Scientist: The target is a single-stranded DNA-binding protein from Burkholderiales, one of a family that coats and protects exposed DNA strands. The binder is a 94-residue minibinder. How does the starting design sit?
Target sequence: MIDGLVAGRLYGEAERRTDRAGKAYSLAKVRASTAEGEVLFVNVIAFDDDLCASLHRLRDGDSVALSGSLNPRVWTDKQGNARPALDMVAHRLISMPISDAEQ
Starting binder sequence: MEEEIEEEILEELLEALRLGFGEFVIVIEDDEGGARLYAEAIASREPKPELVEAFRERLERLEEEIRRRGMSREEALEAFAEFLEEFLREIESQ

Predicted starting complex, target first:
């Protein structure tokens, strides 16, 4: 089993979706940068209604910390280079919206 | 119990972001041999280079100790929480 904790910034805004069975879920991307300046995206899926609500209260650039199950991905770009990505099914989230924190 | 530890870690990571330390990705692999922790942290432009170096050295030692001792997932999370708490105190004292 692979689990993880990620602290980073929301990239874009969360999107609400419905699968073919009519089940609601939300998608979000969380950005983390490496020391070398490379960007790693964590593709977050949330099924829990409270998590979805929390994600939709956030805006682009807001700080967020999540935990969940991870699914490591490797994809090949058009030049043949292997590129990492992480998929997460979130089960916990805390956040600090930057706009509210400045007030 | 394990939930409470995770929540504490998430709060500490978010505080580190507020203090300008950077983003984190922590991966926990749990199998028959025990837990293994892999963590990557990015220092912001503000922390001193020696602080970043010290953090990475201490994190590497923690990762090795977790693996060497065959810690359970809960034990590894608790050890990481303690490590991160101490590190945050050091950041604040700078």

Colleague: It lays one helix and one strand on the target. On the helix, the binder's Leu10 sits among the target's Leu5, Ala65, Leu66 and Ile94, while Glu3 and Glu7 pair with the target's Arg92. The binder's first strand, Phe24 to Asp30, runs alongside target residues Met1 to Ala7, backbone to backbone. Glu23, just before it, reaches Ser33, and Arg73 on the third helix meets Asp3. All of this is modelled: no laboratory measurement supports the poses or the binding outcomes, which are computed predictions.

Scientist: Take arginine in place of Leu77, on the binder's third helix. If that were the only difference from the working design, would binding remain the same?

Colleague: No, it would decrease, by prediction. Leu77 only grazes the target's Leu5, and Arg77 only grazes Asp3. Opposite charges might be expected to help there, but the contact is slight, and giving up a greasy side chain near Leu5 may cost more. Leu77 stays.

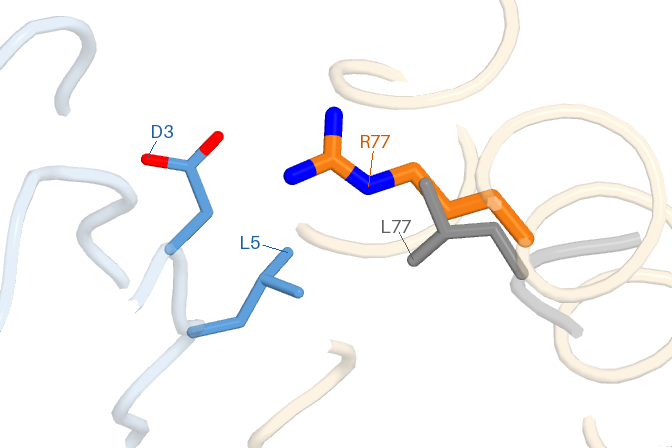
Close-up of arginine in place of Leu77, with the old side chain gray, the new one orange and the target's Asp3 and Leu5 blue. These views use one predicted model apiece and draw its polar contacts as dashes; the text counts only contacts that most of the models share.

Scientist: Next is a double mutant: threonine in place of Glu6 on the first helix, and glutamate in place of Asp30 at the end of the first strand. Does predicted binding rise?

Colleague: Yes, it rises, and both mutations are carried forward. Glu6 hydrogen-bonds to the target's Ser67, whereas Thr6 makes only light contact with Leu5, Ser67 and Arg92. Glu30 keeps the backbone hydrogen bond that Asp30 makes with Met1. These contacts don't explain the gain, and the pair can't be separated here.

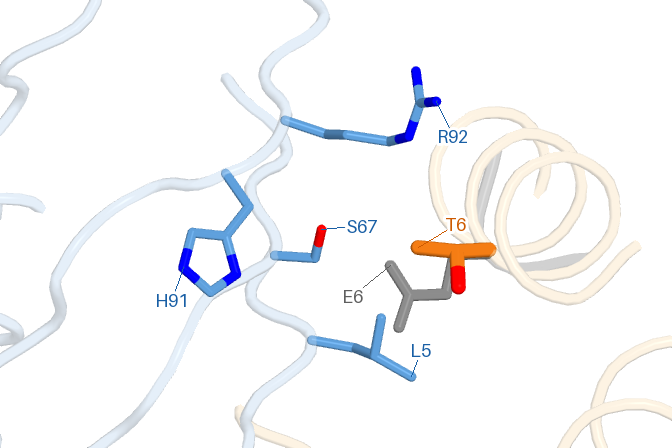
Close-up of threonine in place of Glu6, with the target's Leu5, Ser67, His91 and Arg92.

Scientist: Now asparagine in place of Leu14 on the first helix, together with phenylalanine in place of Ile42 on the second strand. Would this be considered an affinity-maturing change?

Colleague: No, the prediction is that it erodes affinity, so neither is kept. Leu14 packs against the target's Ser63, Val64, Ile94 and Ser95; Asn14 keeps only Ile94. Ile42 pairs with Ala35 through its backbone, while Phe42 rests on Ser33 and Thr34 instead. A polar amide probably suits the greasy part of that site poorly, but the two effects can't be told apart.

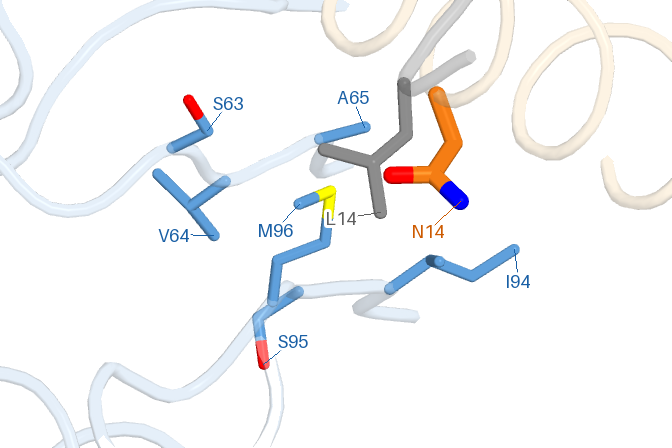
Close-up of asparagine in place of Leu14, with the target's Ser63, Val64, Ala65, Ile94, Ser95 and Met96.

Scientist: Another double mutant: isoleucine in place of Leu10 and aspartate in place of Glu23. Does it weaken binding?

Colleague: Yes, it does, and by a large margin in the predictions. The working design stays as it was. Leu10 touches Leu5, Ala65, Leu66, Ser67, Arg92 and Ile94 on the target, and Glu23 touches Gly8 and Ala32 and hydrogen-bonds to the backbone of Ser33. The mutant has no pose trustworthy enough to show what replaces those contacts, or which mutation does the harm.

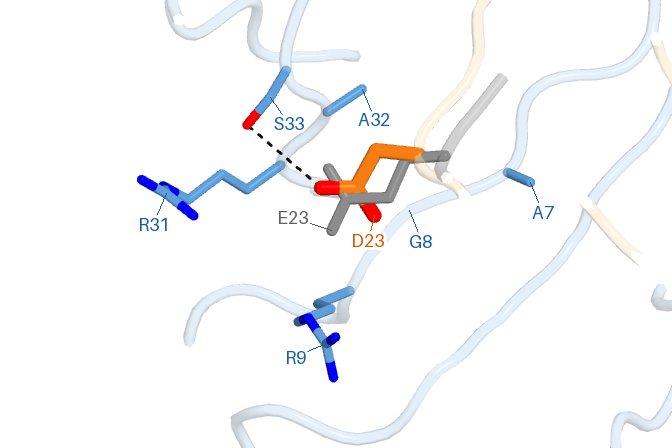
Close-up of aspartate in place of Glu23, with the target's Ala7, Gly8, Arg9, Arg31, Ala32 and Ser33.

Scientist: What about aspartate in place of Glu30, with Thr6 left alone? Does predicted binding rise?

Colleague: No, it falls, so Glu30 stays. Glu30 holds a backbone hydrogen bond with the target's Met1, and Asp30 is left with only a glancing contact. The shorter acid may leave this end of the strand less well held. With Thr6 present, then, glutamate is preferred at position 30.

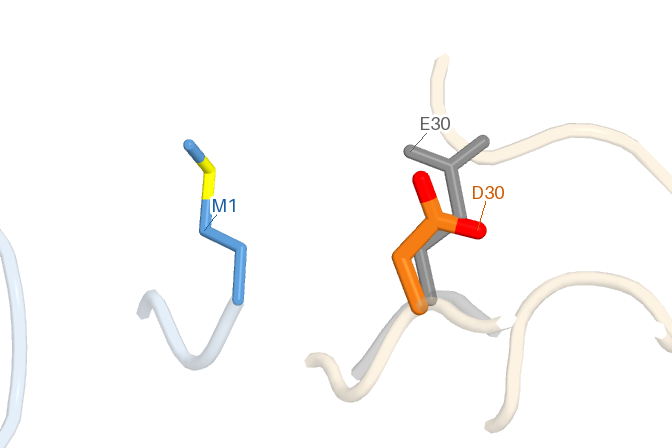
Close-up of aspartate in place of Glu30, with the target's Met1.

Scientist: A triple mutant now: methionine in place of Leu17 on the first helix, tryptophan in place of Ala41 on the second strand, and lysine in place of Arg73 on the third helix. Is it affinity-maturing?

Colleague: Yes, it is predicted to mature affinity, and all three mutations join the working design. Leu17 packs on the target's Ala7 and Ser63, and Met17 adds Gly8. Ala41 lightly touches several residues around Ser33, while Trp41 has no steady target contact. Lys73 keeps the salt bridge to Asp3, as expected from its matching charge. No single mutation can claim the gain.

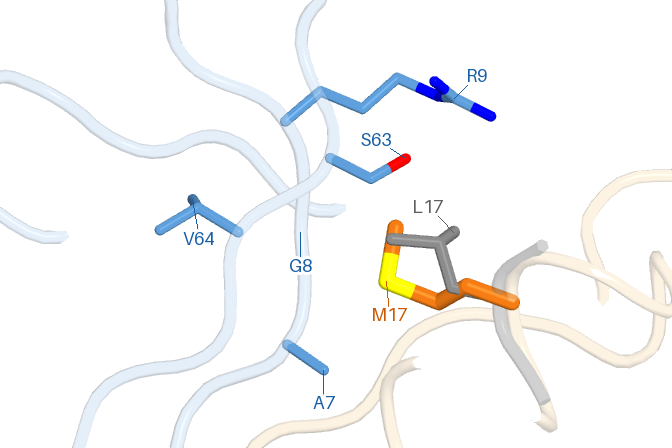
Close-up of methionine in place of Leu17, with the target's Ala7, Gly8, Arg9, Ser63 and Val64.

Scientist: Back to position 10, this time alone: alanine in place of Leu10. If that were the only difference, would binding remain the same?

Colleague: No, it would decrease, and the predicted loss is large. Leu10 remains. Of its six target neighbours, Ala10 keeps only Ile94. Thr6 picks up packing on Leu5, but evidently not enough to compensate. The likely reason is size: alanine is too small to fill this greasy site.

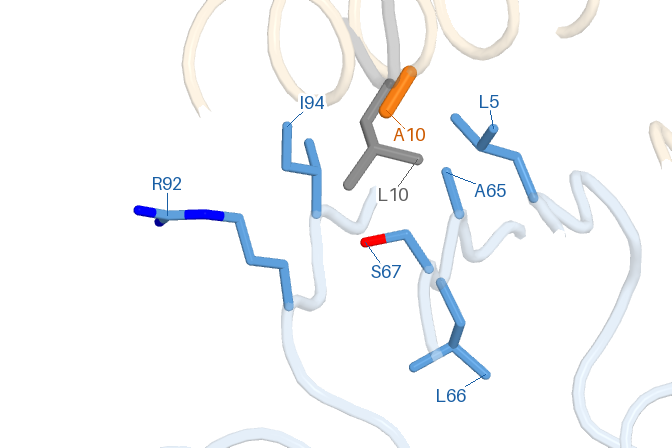
Close-up of alanine in place of Leu10, with the target's Leu5, Ala65, Leu66, Ser67, Arg92 and Ile94.

Scientist: Does serine in place of Ala43, in the loop after the second strand, weaken binding?

Colleague: Binding looks unaffected in the predictions, and Ala43 is retained. Ala43 only brushes the target's Thr34 and Ala35, and Ser43 has no steady contact at all. So little touches the target here that a small polar group probably matters little.

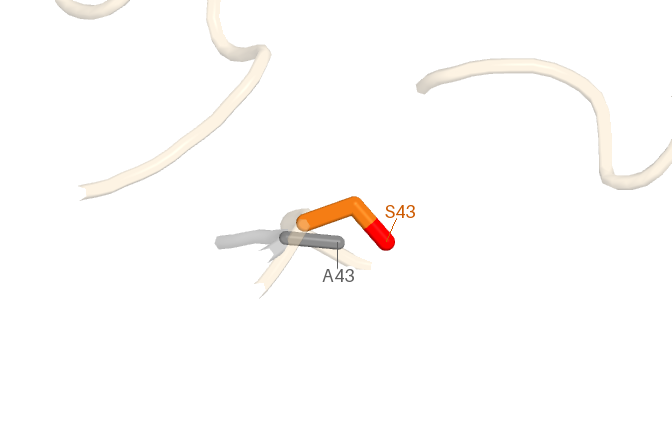
Close-up of serine in place of Ala43, where no target residue is close enough to be drawn.

Scientist: And asparagine in place of Glu7, on the first helix? Does predicted binding rise?

Colleague: No, it stays flat, and the working design is unchanged. Glu7 forms a salt bridge with the target's Arg92; Asn7 loses the charge but still packs against that arginine. Glu3, close by, may still supply the negative charge Arg92 favors.

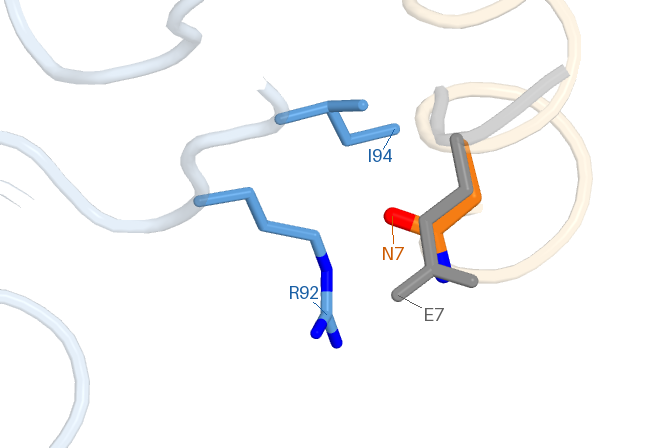
Close-up of asparagine in place of Glu7, with the target's Arg92 and Ile94.

Scientist: Consider histidine in place of Ile42, on the second strand. If that were the only difference, would binding remain the same?

Colleague: No, it would increase, according to the predictions, and His42 is carried forward. Ile42 packs on the target's Ala32, Ser33 and Thr34; His42 keeps Ser33 and Thr34. Leu13 also loses its packing on Ala7, so a count of contacts wouldn't foretell the gain. A polar ring may simply suit the serine and threonine better.

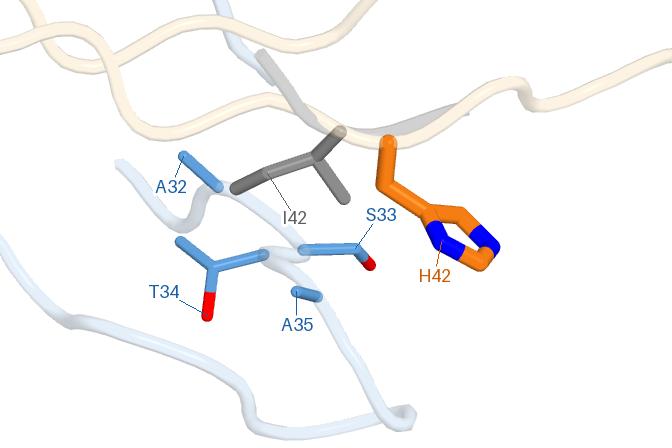
Close-up of histidine in place of Ile42, with the target's Ala32, Ser33, Thr34 and Ala35.

Scientist: Does isoleucine in place of Phe24, at the start of the first strand, weaken binding?

Colleague: Yes, it does, by prediction, so Phe24 stays. Both residues keep the backbone hydrogen bond with the target's Ala7, but Ile24 loses the side-chain packing on it. Nearby, Glu23 also drops its hydrogen bond to the backbone of Ser33. The loss of the broad aromatic ring is a plausible cause.

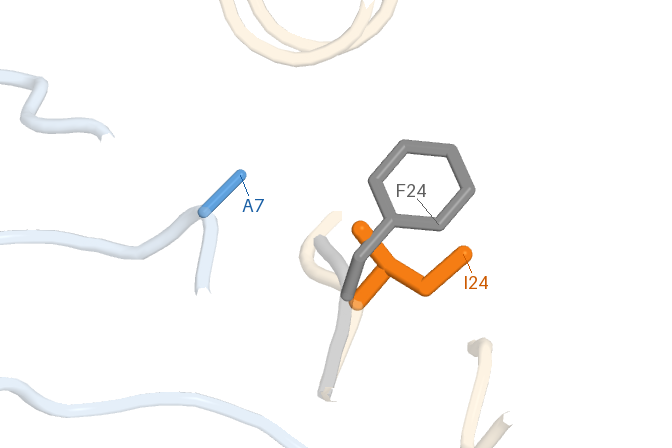
Close-up of isoleucine in place of Phe24, with the target's Ala7.

Scientist: Position 7 again, with glutamine in place of Glu7. Would this be affinity-maturing?

Colleague: No, affinity stays flat in the predictions, and Glu7 remains. Gln7 still packs on Arg92 and trades the salt bridge for a hydrogen bond. As with asparagine, a polar side chain without charge seems to be enough here.

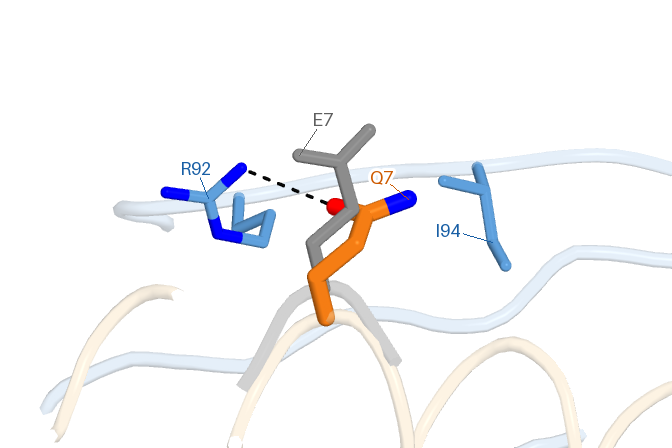
Close-up of glutamine in place of Glu7, with the target's Arg92 and Ile94.

Scientist: Then isoleucine in place of Glu3, one turn earlier on the same helix. Would binding remain the same?

Colleague: Yes, it would remain the same, as far as the predictions tell, and Glu3 is kept. Its salt bridge with Arg92 disappears, but Ile3 packs against that residue. Here Glu7 may be the one that still offers the charge.

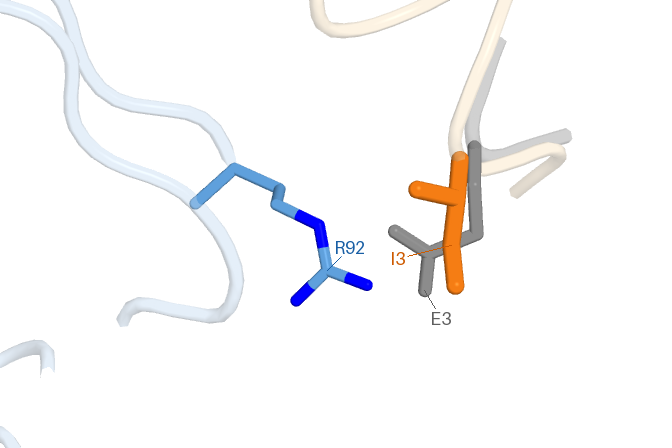
Close-up of isoleucine in place of Glu3, with the target's Arg92.

Scientist: Does phenylalanine in place of Val27, in the middle of the first strand, weaken binding?

Colleague: No, it is predicted to strengthen it, and Phe27 enters the working design. Val27 packs only on the target's Leu70, while Phe27 reaches Ile2, Leu70 and Leu86. Val25 gains packing on Val6 and Leu86 too, although Glu23 gives up a salt bridge with Arg9. The larger greasy ring probably fills this site better.

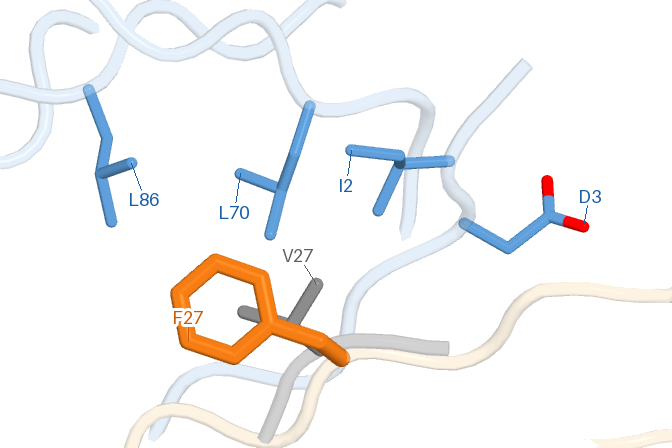
Close-up of phenylalanine in place of Val27, with the target's Ile2, Asp3, Leu70 and Leu86.

Scientist: A double mutant: leucine in place of Met17, and aspartate in place of Ile28 on the first strand. Does predicted binding rise?

Colleague: No, it falls, and steeply. Both original residues stay. Ile28 pairs with the backbone of the target's Asp3 and packs on Asp3 and Leu5; Met17 covers Ala7, Gly8 and Ser63. The mutant yields no reliable pose. An acid next to Asp3 would be expected to repel it, but the two mutations came together, so the blame is unproven.

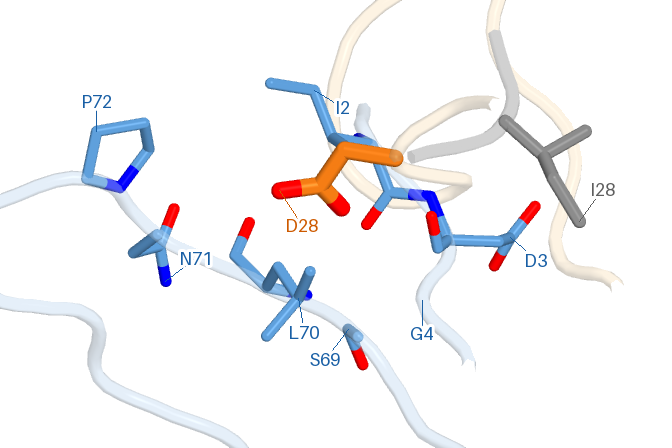
Close-up of aspartate in place of Ile28, laid onto the earlier design's pose, with the target's Ile2, Asp3, Gly4, Ser69, Leu70, Asn71 and Pro72.

Scientist: And tyrosine in place of Glu23, in the loop before the first strand: affinity-maturing?

Colleague: No, it is predicted to erode affinity, so Glu23 stays. Glu23 hydrogen-bonds to Ser33, both its backbone and its side chain. Tyr23 loses those bonds and gains others to Arg9 and Arg31. Losing a negative charge beside two arginines may be what costs it.

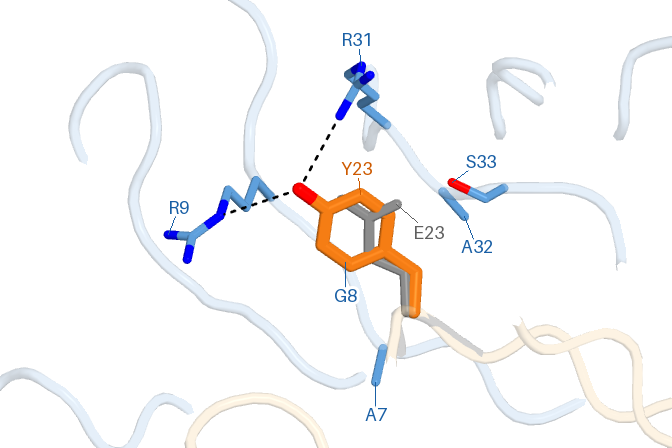
Close-up of tyrosine in place of Glu23, with the target's Ala7, Gly8, Arg9, Arg31, Ala32 and Ser33.

Scientist: So where does the working design end up?

Colleague: The best design overall carries Thr6, Met17, Phe27, Glu30, Trp41, His42 and Lys73, and is predicted to bind far better than the starting one.
Final binder sequence: MEEEITEEILEELLEAMRLGFGEFVIFIEEDEGGARLYAEWHASREPKPELVEAFRERLERLEEEIRRRGMSKEEALEAFAEFLEEFLREIESQ

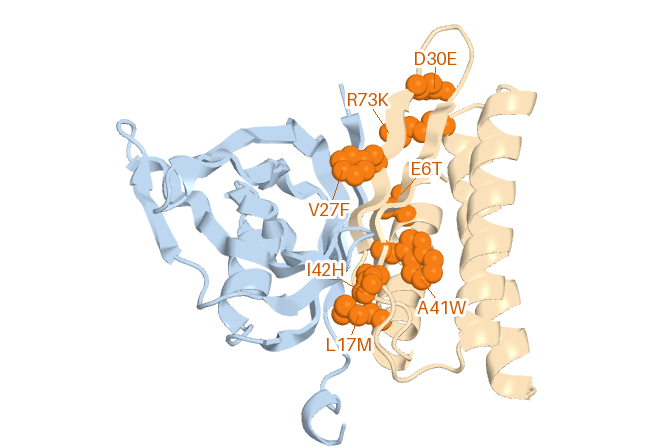
The whole final complex, with the target pale blue, the binder pale orange and the side chains that differ from the start as orange spheres.

Scientist: What does this target want from a binder?

Colleague: The predictions favor a greasy helix face and a well-paired strand. Position 10 matters most clearly: keep leucine, since alanine alone costs a great deal. Leucine at 14 and isoleucine at 28 look worth keeping, though each was changed only alongside another residue. On the strand, the predictions favor aromatic rings, with phenylalanine at 24 against Ala7 and at 27 against Ile2, Leu70 and Leu86. Glutamate is preferred to aspartate at 30.

Near Ser33, they favor glutamate over tyrosine at 23 and histidine over isoleucine at 42. Around Arg92, positions 3 and 7 are forgiving when changed one at a time; losing both acids together is untested. A positive charge at 73 suits Asp3, and lysine and arginine both supply it. What Thr6, Met17 and Trp41 each contribute is unresolved. The things to avoid are shrinking Leu10, trimming the strand's aromatic rings and, more tentatively, placing an acid beside Asp3 or a polar group at 14.